A tryptophan, set in a helix beside a phenylalanine, marked the largely nonpolar site on this target, a HigA family addiction module antidote protein from Coriobacteriia. The binder was a helical minibinder of 79 residues.

Target sequence, possibly one domain of the protein: MGISQYRLAKAIHKPQSAISDIVHGRRAITTEMAWLLSQALGTTPQFWLNLETTYQLKTFDTTAMPQVVAL

Starting binder: MSKSEELAERAAYTLVLIFPPRILKKIAKKAGLKSPKDLLREMIEENAEYLGDLKDPDKFLKYAEEALEEEEEEEEEEQ

The predicted pose of the binder on its target:
Amino acid sequence: MGISQYRLAKAIHKPQSAISDIVHGRRAITTEMAWLLSQALGTTPQFWLNLETTYQLKTFDTTAMPQVVAL
Amino acid sequence: MSKSEELAERAAYTLVLIFPPRILKKIAKKAGLKSPKDLLREMIEENAEYLGDLKDPDKFLKYAEEALEEEEEEEEEEQ
Repeated sequence: MGISQYRLAKAIHKPQSAISDIVHGRRAITTEMAWLLSQALGTTPQFWLNLETTYQLKTFDTTAMPQVVAL
Repeated sequence: MSKSEELAERAAYTLVLIFPPRILKKIAKKAGLKSPKDLLREMIEENAEYLGDLKDPDKFLKYAEEALEEEEEEEEEEQ
């Protein structure tokens, strides 16, 4: 049984575009969003923030980054 | 089904809504993991202590794996 972006957005009192932007990677999960999700779903806010951090680190493209020399 | 289990199921399906199979496949491939399921398990296990009122990480993982399978079927049907 899936949950729709529409139902999620309604539950946390946000427009569906806020959910769609996160789902499509156009916006990060903010602290506000993490808190709202935690209230709706019974998690902590930290759970969602940690997942966002993991996502960002795993998708970050380092090929364009300059070489950095350790201090 | 208890209220706690219903909440765990909803949270697991929400997790997969936000990190759907197409995203997990990309990350798993880049990270050298065998499958999006392996990545999903790793993400949940690393953060199990933050599940709050969802006290059973193994049940949460089971629901998340079910959600992943359902979303994979939907993505294949849309092709």

All structures were predicted, and every verdict on binding was computed from them rather than measured. Each mutation was made in the incumbent, the best binder at that point, and judged against it. The starting design, whose first helix lay against target Trp48 and Leu41, was the first incumbent.

## Mutant 1: Leu17→Glu

Leu17→Glu, in the binder's first helix, was computed to be unfavorable. Glutamate still lay against target Gln5, as leucine had, and added a hydrogen bond to it. Elsewhere, binder Ala11 lost target Leu41, binder Thr14 lost target Trp48, and binder Lys30 lost its hydrogen bond to the backbone of target Phe60. The new bond apparently did not pay for the substitution.

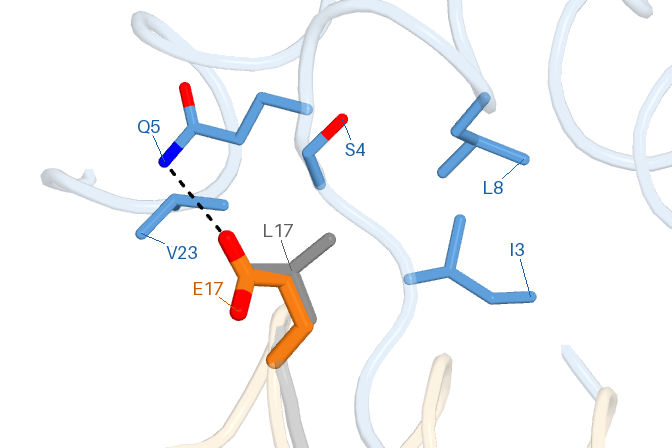
Binder Leu17→Glu, with the old side chain in gray, the new one in orange, and target Ile3, Ser4, Gln5, Leu8 and Val23 in blue. In every panel, a dashed line is a polar contact in that particular model; only those that persist from model to model count as bonds in the text.

## Mutant 2: Ala11→Ile

In the same helix, Ala11→Ile was also computed to be unfavorable. Isoleucine kept alanine's contact with target Leu41 and reached target Thr43, but losses elsewhere included the hydrogen bond from binder Asn47 to target Asn50. A bulky, branched side chain may have shifted how the helix sat.

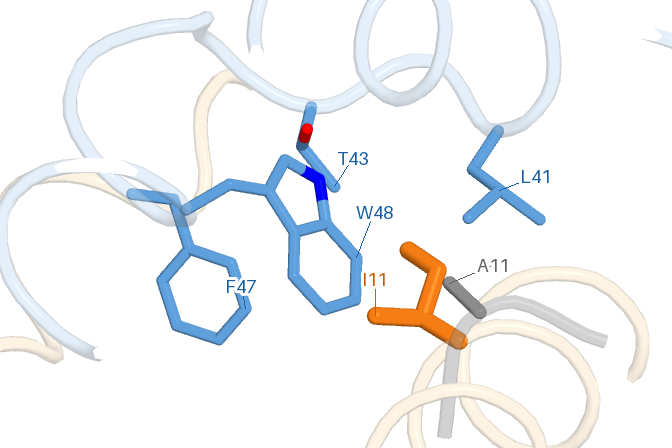
Binder Ala11→Ile beside target Leu41, Thr43, Phe47 and Trp48.

## Mutant 3: Phe19→Val

The computed effect of Phe19→Val, in the loop after the first helix, was unfavorable. The ring had rested on target Leu51 and Tyr55, whereas valine found no lasting partner, and binder Thr14 and Ile18 both lost target Trp48. Valine was probably too short to cover this hydrophobic patch.

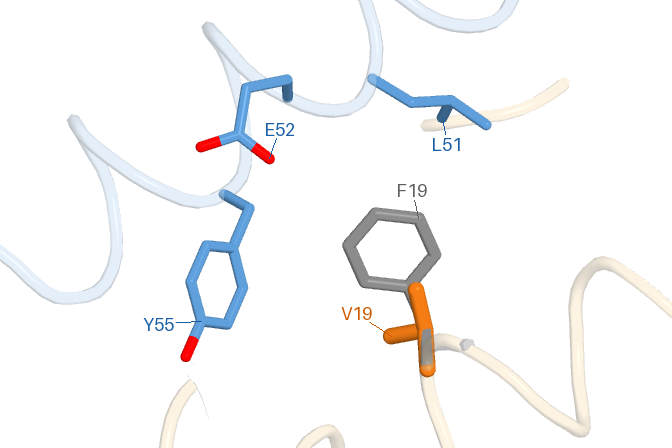
Binder Phe19→Val with target Leu51, Glu52 and Tyr55.

## Mutant 4: Gly52→Ser

Gly52→Ser, in the loop after the third helix, was computed to be neutral and was not kept. Glycine had only grazed target Gly42 and Thr44, and serine just brushed the latter. Other contacts were traded: binder Glu42 gained a salt bridge to target Lys58, for example, while binder Asp53 lost its backbone hydrogen bond with target Gly42.

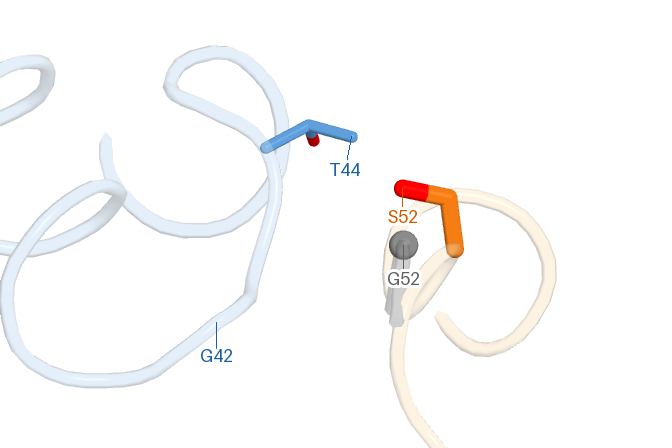
Binder Gly52→Ser near target Gly42 and Thr44.

## Mutant 5: Leu51→Phe

Placing a ring in that loop with Leu51→Phe was computed to be unfavorable. Old and new side chains both lay against target Phe47. Binder Tyr50 gained target Asn50 and binder Ala11 lost target Leu41, changes that did not clearly explain the result.

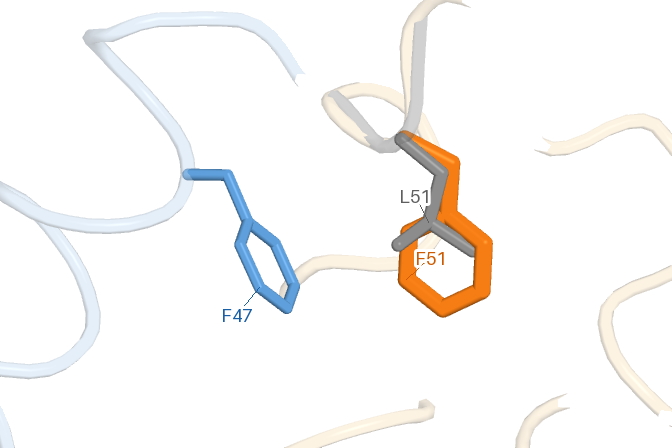
Binder Leu51→Phe and target Phe47.

## Mutant 6: Leu51→Tyr

Leu51→Tyr likewise came out unfavorable in the computation. Contact with target Phe47 persisted, but among other shifts, binder Tyr50 lost its backbone-to-backbone hydrogen bond with target Thr44. Since both aromatic replacements fared worse, the smaller, more pliable leucine probably fitted better beside the target's ring.

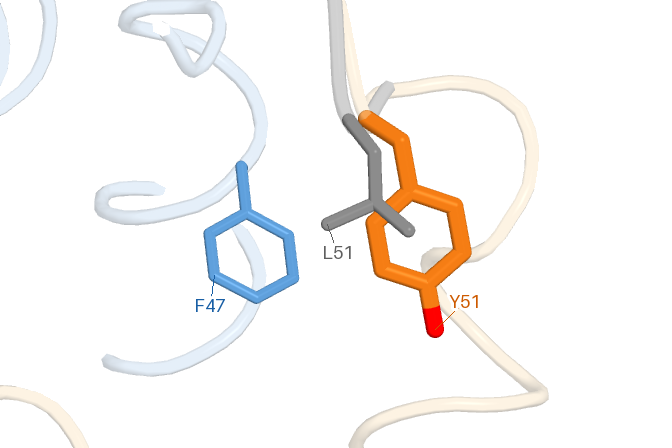
Binder Leu51→Tyr next to target Phe47.

## Mutant 7: Leu54→Met

Farther along the loop, Leu54→Met was computed to be neutral, leaving the incumbent in place. Leucine had touched target Gly42, while methionine held no stable contact, and binder Asp53 lost both its packing and its backbone hydrogen bond with that glycine. This edge of the interface seemed to contribute little.

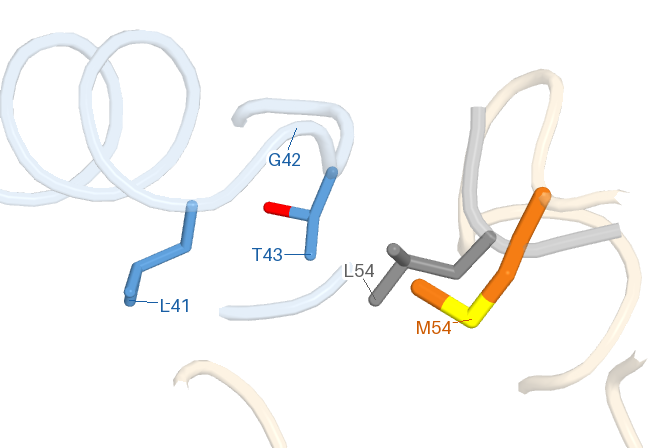
Binder Leu54→Met with target Leu41, Gly42 and Thr43.

## Mutant 8: Leu17→Asp

Leu17→Asp had a neutral computed effect and was not carried forward. Aspartate gave up leucine's contact with target Gln5 and only skimmed target Ile3 and Val23. Binder Ile18 gained target Ile22 and Ile29, while binder Thr14 lost target Leu8. The added nonpolar packing may have offset the losses; negative charge alone could not explain why glutamate had fared worse here.

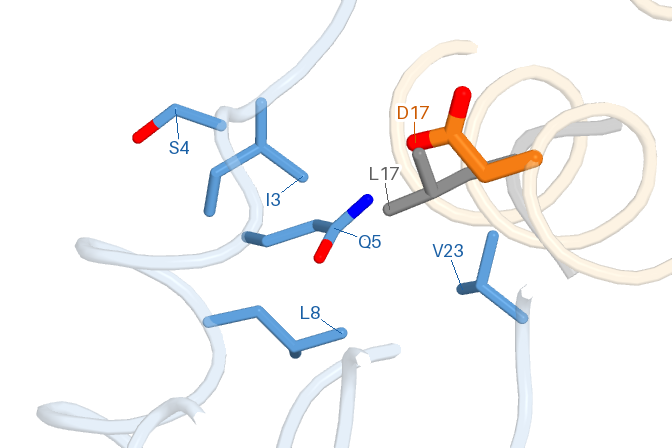
Binder Leu17→Asp among target Ile3, Ser4, Gln5, Leu8 and Val23.

## Mutant 9: Phe19→Ala

Phe19→Ala was computed to be strongly unfavorable. The ring's packing against target Leu51 and Tyr55 vanished, and new contacts from binder Pro20 to target Val23 and binder Met43 to target Thr54 did not compensate. The decline from phenylalanine through valine to alanine suggested that this loop position needed substantial hydrophobic bulk.

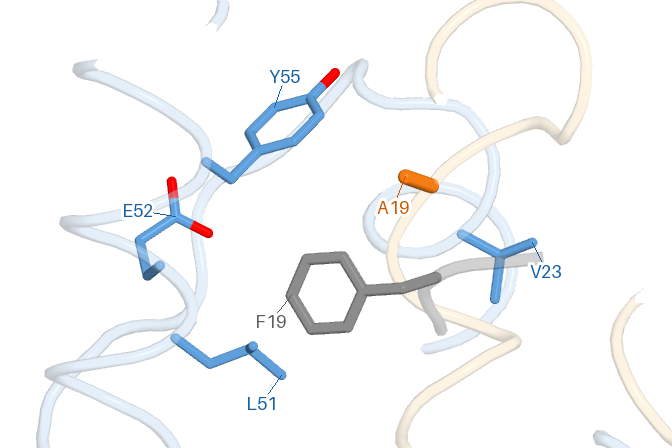
Binder Phe19→Ala with target Val23, Leu51, Glu52 and Tyr55.

## Mutant 10: Leu54→Tyr

With Leu54→Tyr, the computed outcome was neutral and the incumbent stood. Like methionine, tyrosine lost leucine's contact with target Gly42 without finding another, and binder Asp53 again let go of that glycine. A large ring apparently offered nothing where it had no surface to rest on.

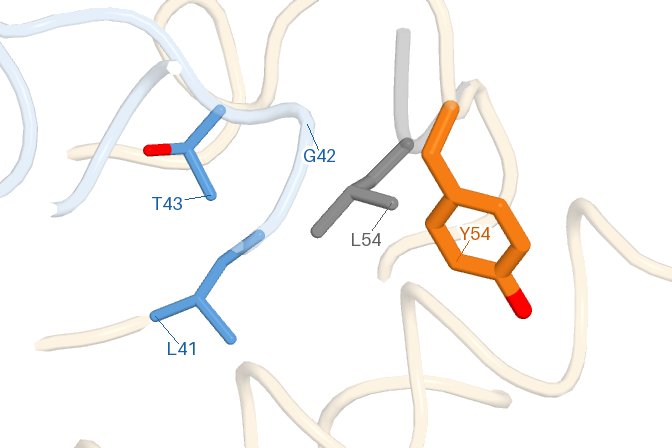
Binder Leu54→Tyr near target Leu41, Gly42 and Thr43.

## Mutant 11: Glu42→Tyr

Glu42→Tyr, in the third helix, was computed to be neutral, so the starting design remained the incumbent. Neither side chain engaged the target consistently, which probably explained the tolerance. Binder Thr14 lost target Trp48 and binder Lys30 lost its bond to target Phe60, so those same losses were unlikely to explain earlier setbacks by themselves.

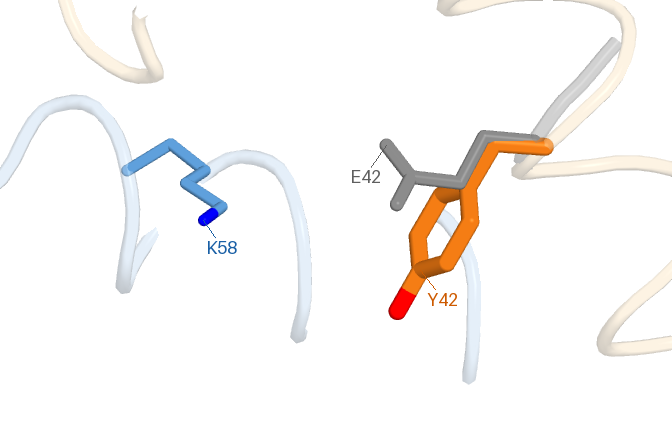
Binder Glu42→Tyr and target Lys58.

## Mutant 12: Leu15→Met

Leu15→Met, in the first helix, was computed to be favorable, and this mutant became the incumbent. Leucine had lain against target Trp48; methionine kept that contact and extended to target Leu51. Its longer, unbranched chain plausibly followed the nonpolar surface better. Binder Glu9, Ile18 and Met43 also gained target Met1, Ile29 and Thr54, respectively, while binder Asp53 lost its packing against target Gly42.

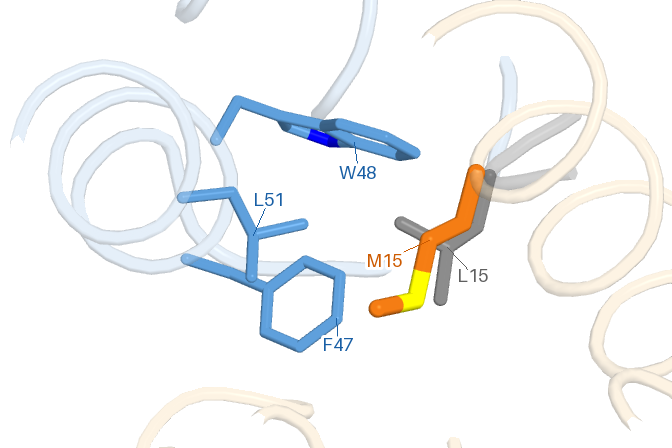
Binder Leu15→Met beside target Phe47, Trp48 and Leu51.

## Mutant 13: Glu9→Arg

Reversing a charge in the first helix with Glu9→Arg was computed to be neutral, and glutamate stayed. Both side chains touched target Met1, although binder Ala11 lost target Leu41 in the mutant. The sign of the charge seemed unimportant at this position.

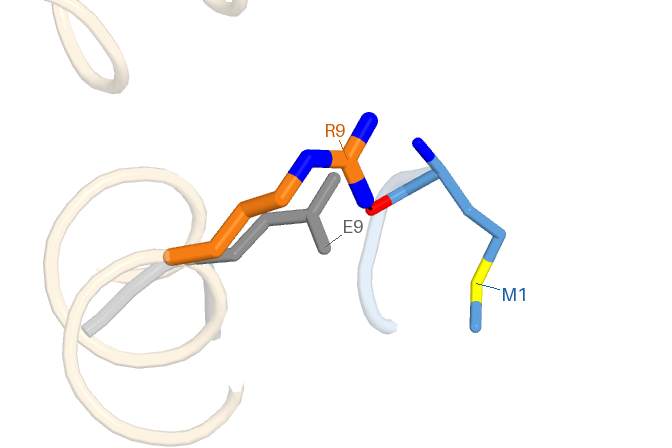
Binder Glu9→Arg with target Met1.

## Mutant 14: Arg10→Asn

At the next position, Arg10→Asn was computed to be favorable and joined Met15 in the incumbent. Arginine had placed its positive charge close to target Arg7, whereas the uncharged asparagine settled against target Ile3. Relief of repulsion was a likely cause, perhaps helped by the new packing. The gain came even though binder Glu9 lost target Met1, binder Ala11 lost target Leu41, and binder Lys30 lost a hydrogen bond to the backbone of target Lys58.

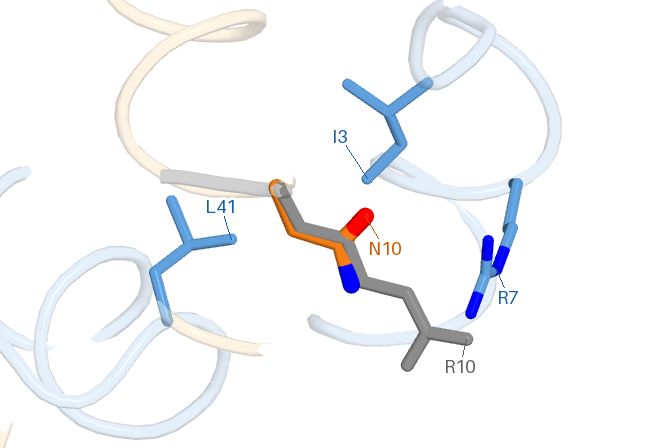
Binder Arg10→Asn near target Ile3, Arg7 and Leu41.

## Mutant 15: Leu7→Phe

Leu7→Phe, early in the first helix, gave an unfavorable computed result. Phenylalanine met target Leu41 just as leucine had and gained no further partner, while the hydrogen bond from binder Lys30 to the backbone of target Phe60 disappeared. The ring may have fitted less well, but the contacts left the cause unclear.

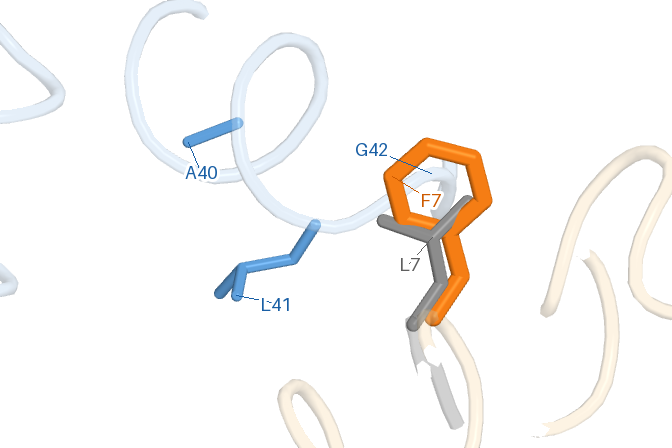
Binder Leu7→Phe with target Ala40, Leu41 and Gly42.

## Mutant 16: Ile18→Leu

The isomer swap Ile18→Leu, at the end of the first helix, was computed to be neutral and was not adopted. Leucine kept target Ile22 and Trp48 but lost target Ile29, which binder Phe19 picked up. Much the same hydrophobic surface therefore seemed to stay covered.

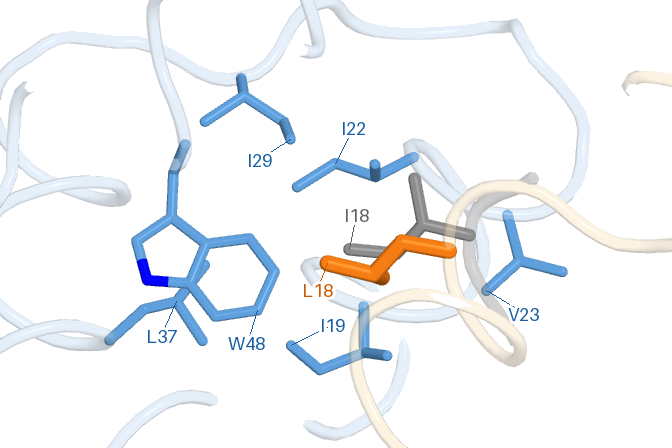
Binder Ile18→Leu among target Ile19, Ile22, Val23, Ile29, Leu37 and Trp48.

## Mutant 17: Leu54→Ala

Leu54→Ala was computed to be neutral, and leucine was retained. In the incumbent it had touched target Gly42 and Thr43; alanine instead made a backbone-to-backbone hydrogen bond with that glycine. Binder Arg22 also gained a hydrogen bond to the backbone of target Val23. Taken with methionine and tyrosine, this suggested that size mattered little at this loop position.

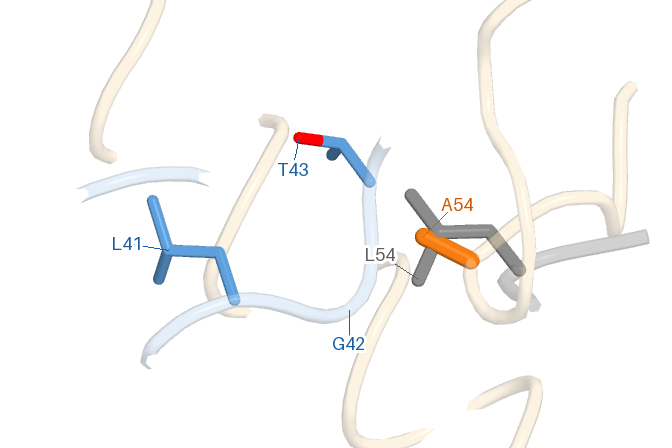
Binder Leu54→Ala beside target Leu41, Gly42 and Thr43.

## Mutant 18: Leu17→Met

Back in the first helix, Leu17→Met was computed to be favorable and was kept. Leucine had lain against target Gln5 and Val23, and methionine held both while reaching target Ile3 and Ser4. A long, flexible, uncharged chain seemed able to span this partly polar surface in a way that neither acidic replacement had, though those were tested in the starting design.

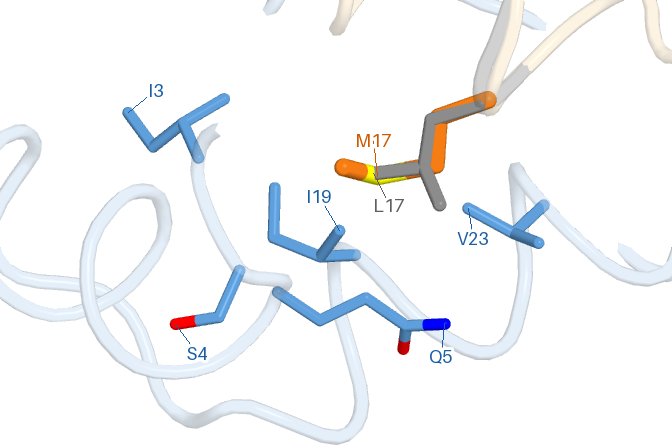
Binder Leu17→Met with target Ile3, Ser4, Gln5, Ile19 and Val23.

## The resulting binder

The best design combined Arg10→Asn, Leu15→Met and Leu17→Met, all in the first helix. It was computed to be far more favorable than the start, and its interface was predicted with confidence.

Final binder: MSKSEELAENAAYTMVMIFPPRILKKIAKKAGLKSPKDLLREMIEENAEYLGDLKDPDKFLKYAEEALEEEEEEEEEEQ

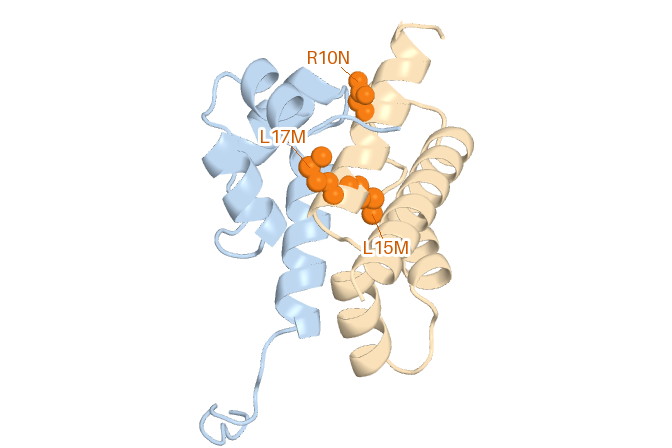
The whole final complex, with the target in pale blue, the binder in pale orange, and binder Asn10, Met15 and Met17 as orange spheres.

## What the target preferred

The predictions favored broad nonpolar coverage around target Trp48, supplied by binder Thr14, Met15 and Ile18, with leucine an equal alternative at position 18. Flexible methionine was preferred over leucine at binder positions 15 and 17, where it reached additional target residues. Binder position 19 called for a large hydrophobic side chain, phenylalanine among those tried, against target Leu51 and Tyr55. At binder position 10, near target Arg7, uncharged asparagine was favored over arginine.

The modelled interface also rested on binder Asn47, Tyr50, Leu51 and Phe60 around target Phe47, with hydrogen bonds to target Asn50 and Thr44, and on binder Ile23 and Ile27 against target Tyr55. Of these binder residues, only Leu51 was varied.

The predictions argued against shrinking binder Phe19, replacing binder Leu7 or Leu51 with an aromatic ring, enlarging binder Ala11 to isoleucine, or placing glutamate at binder position 17. Binder positions 9, 42, 52 and 54 tolerated the mutations tried but offered no predicted gain.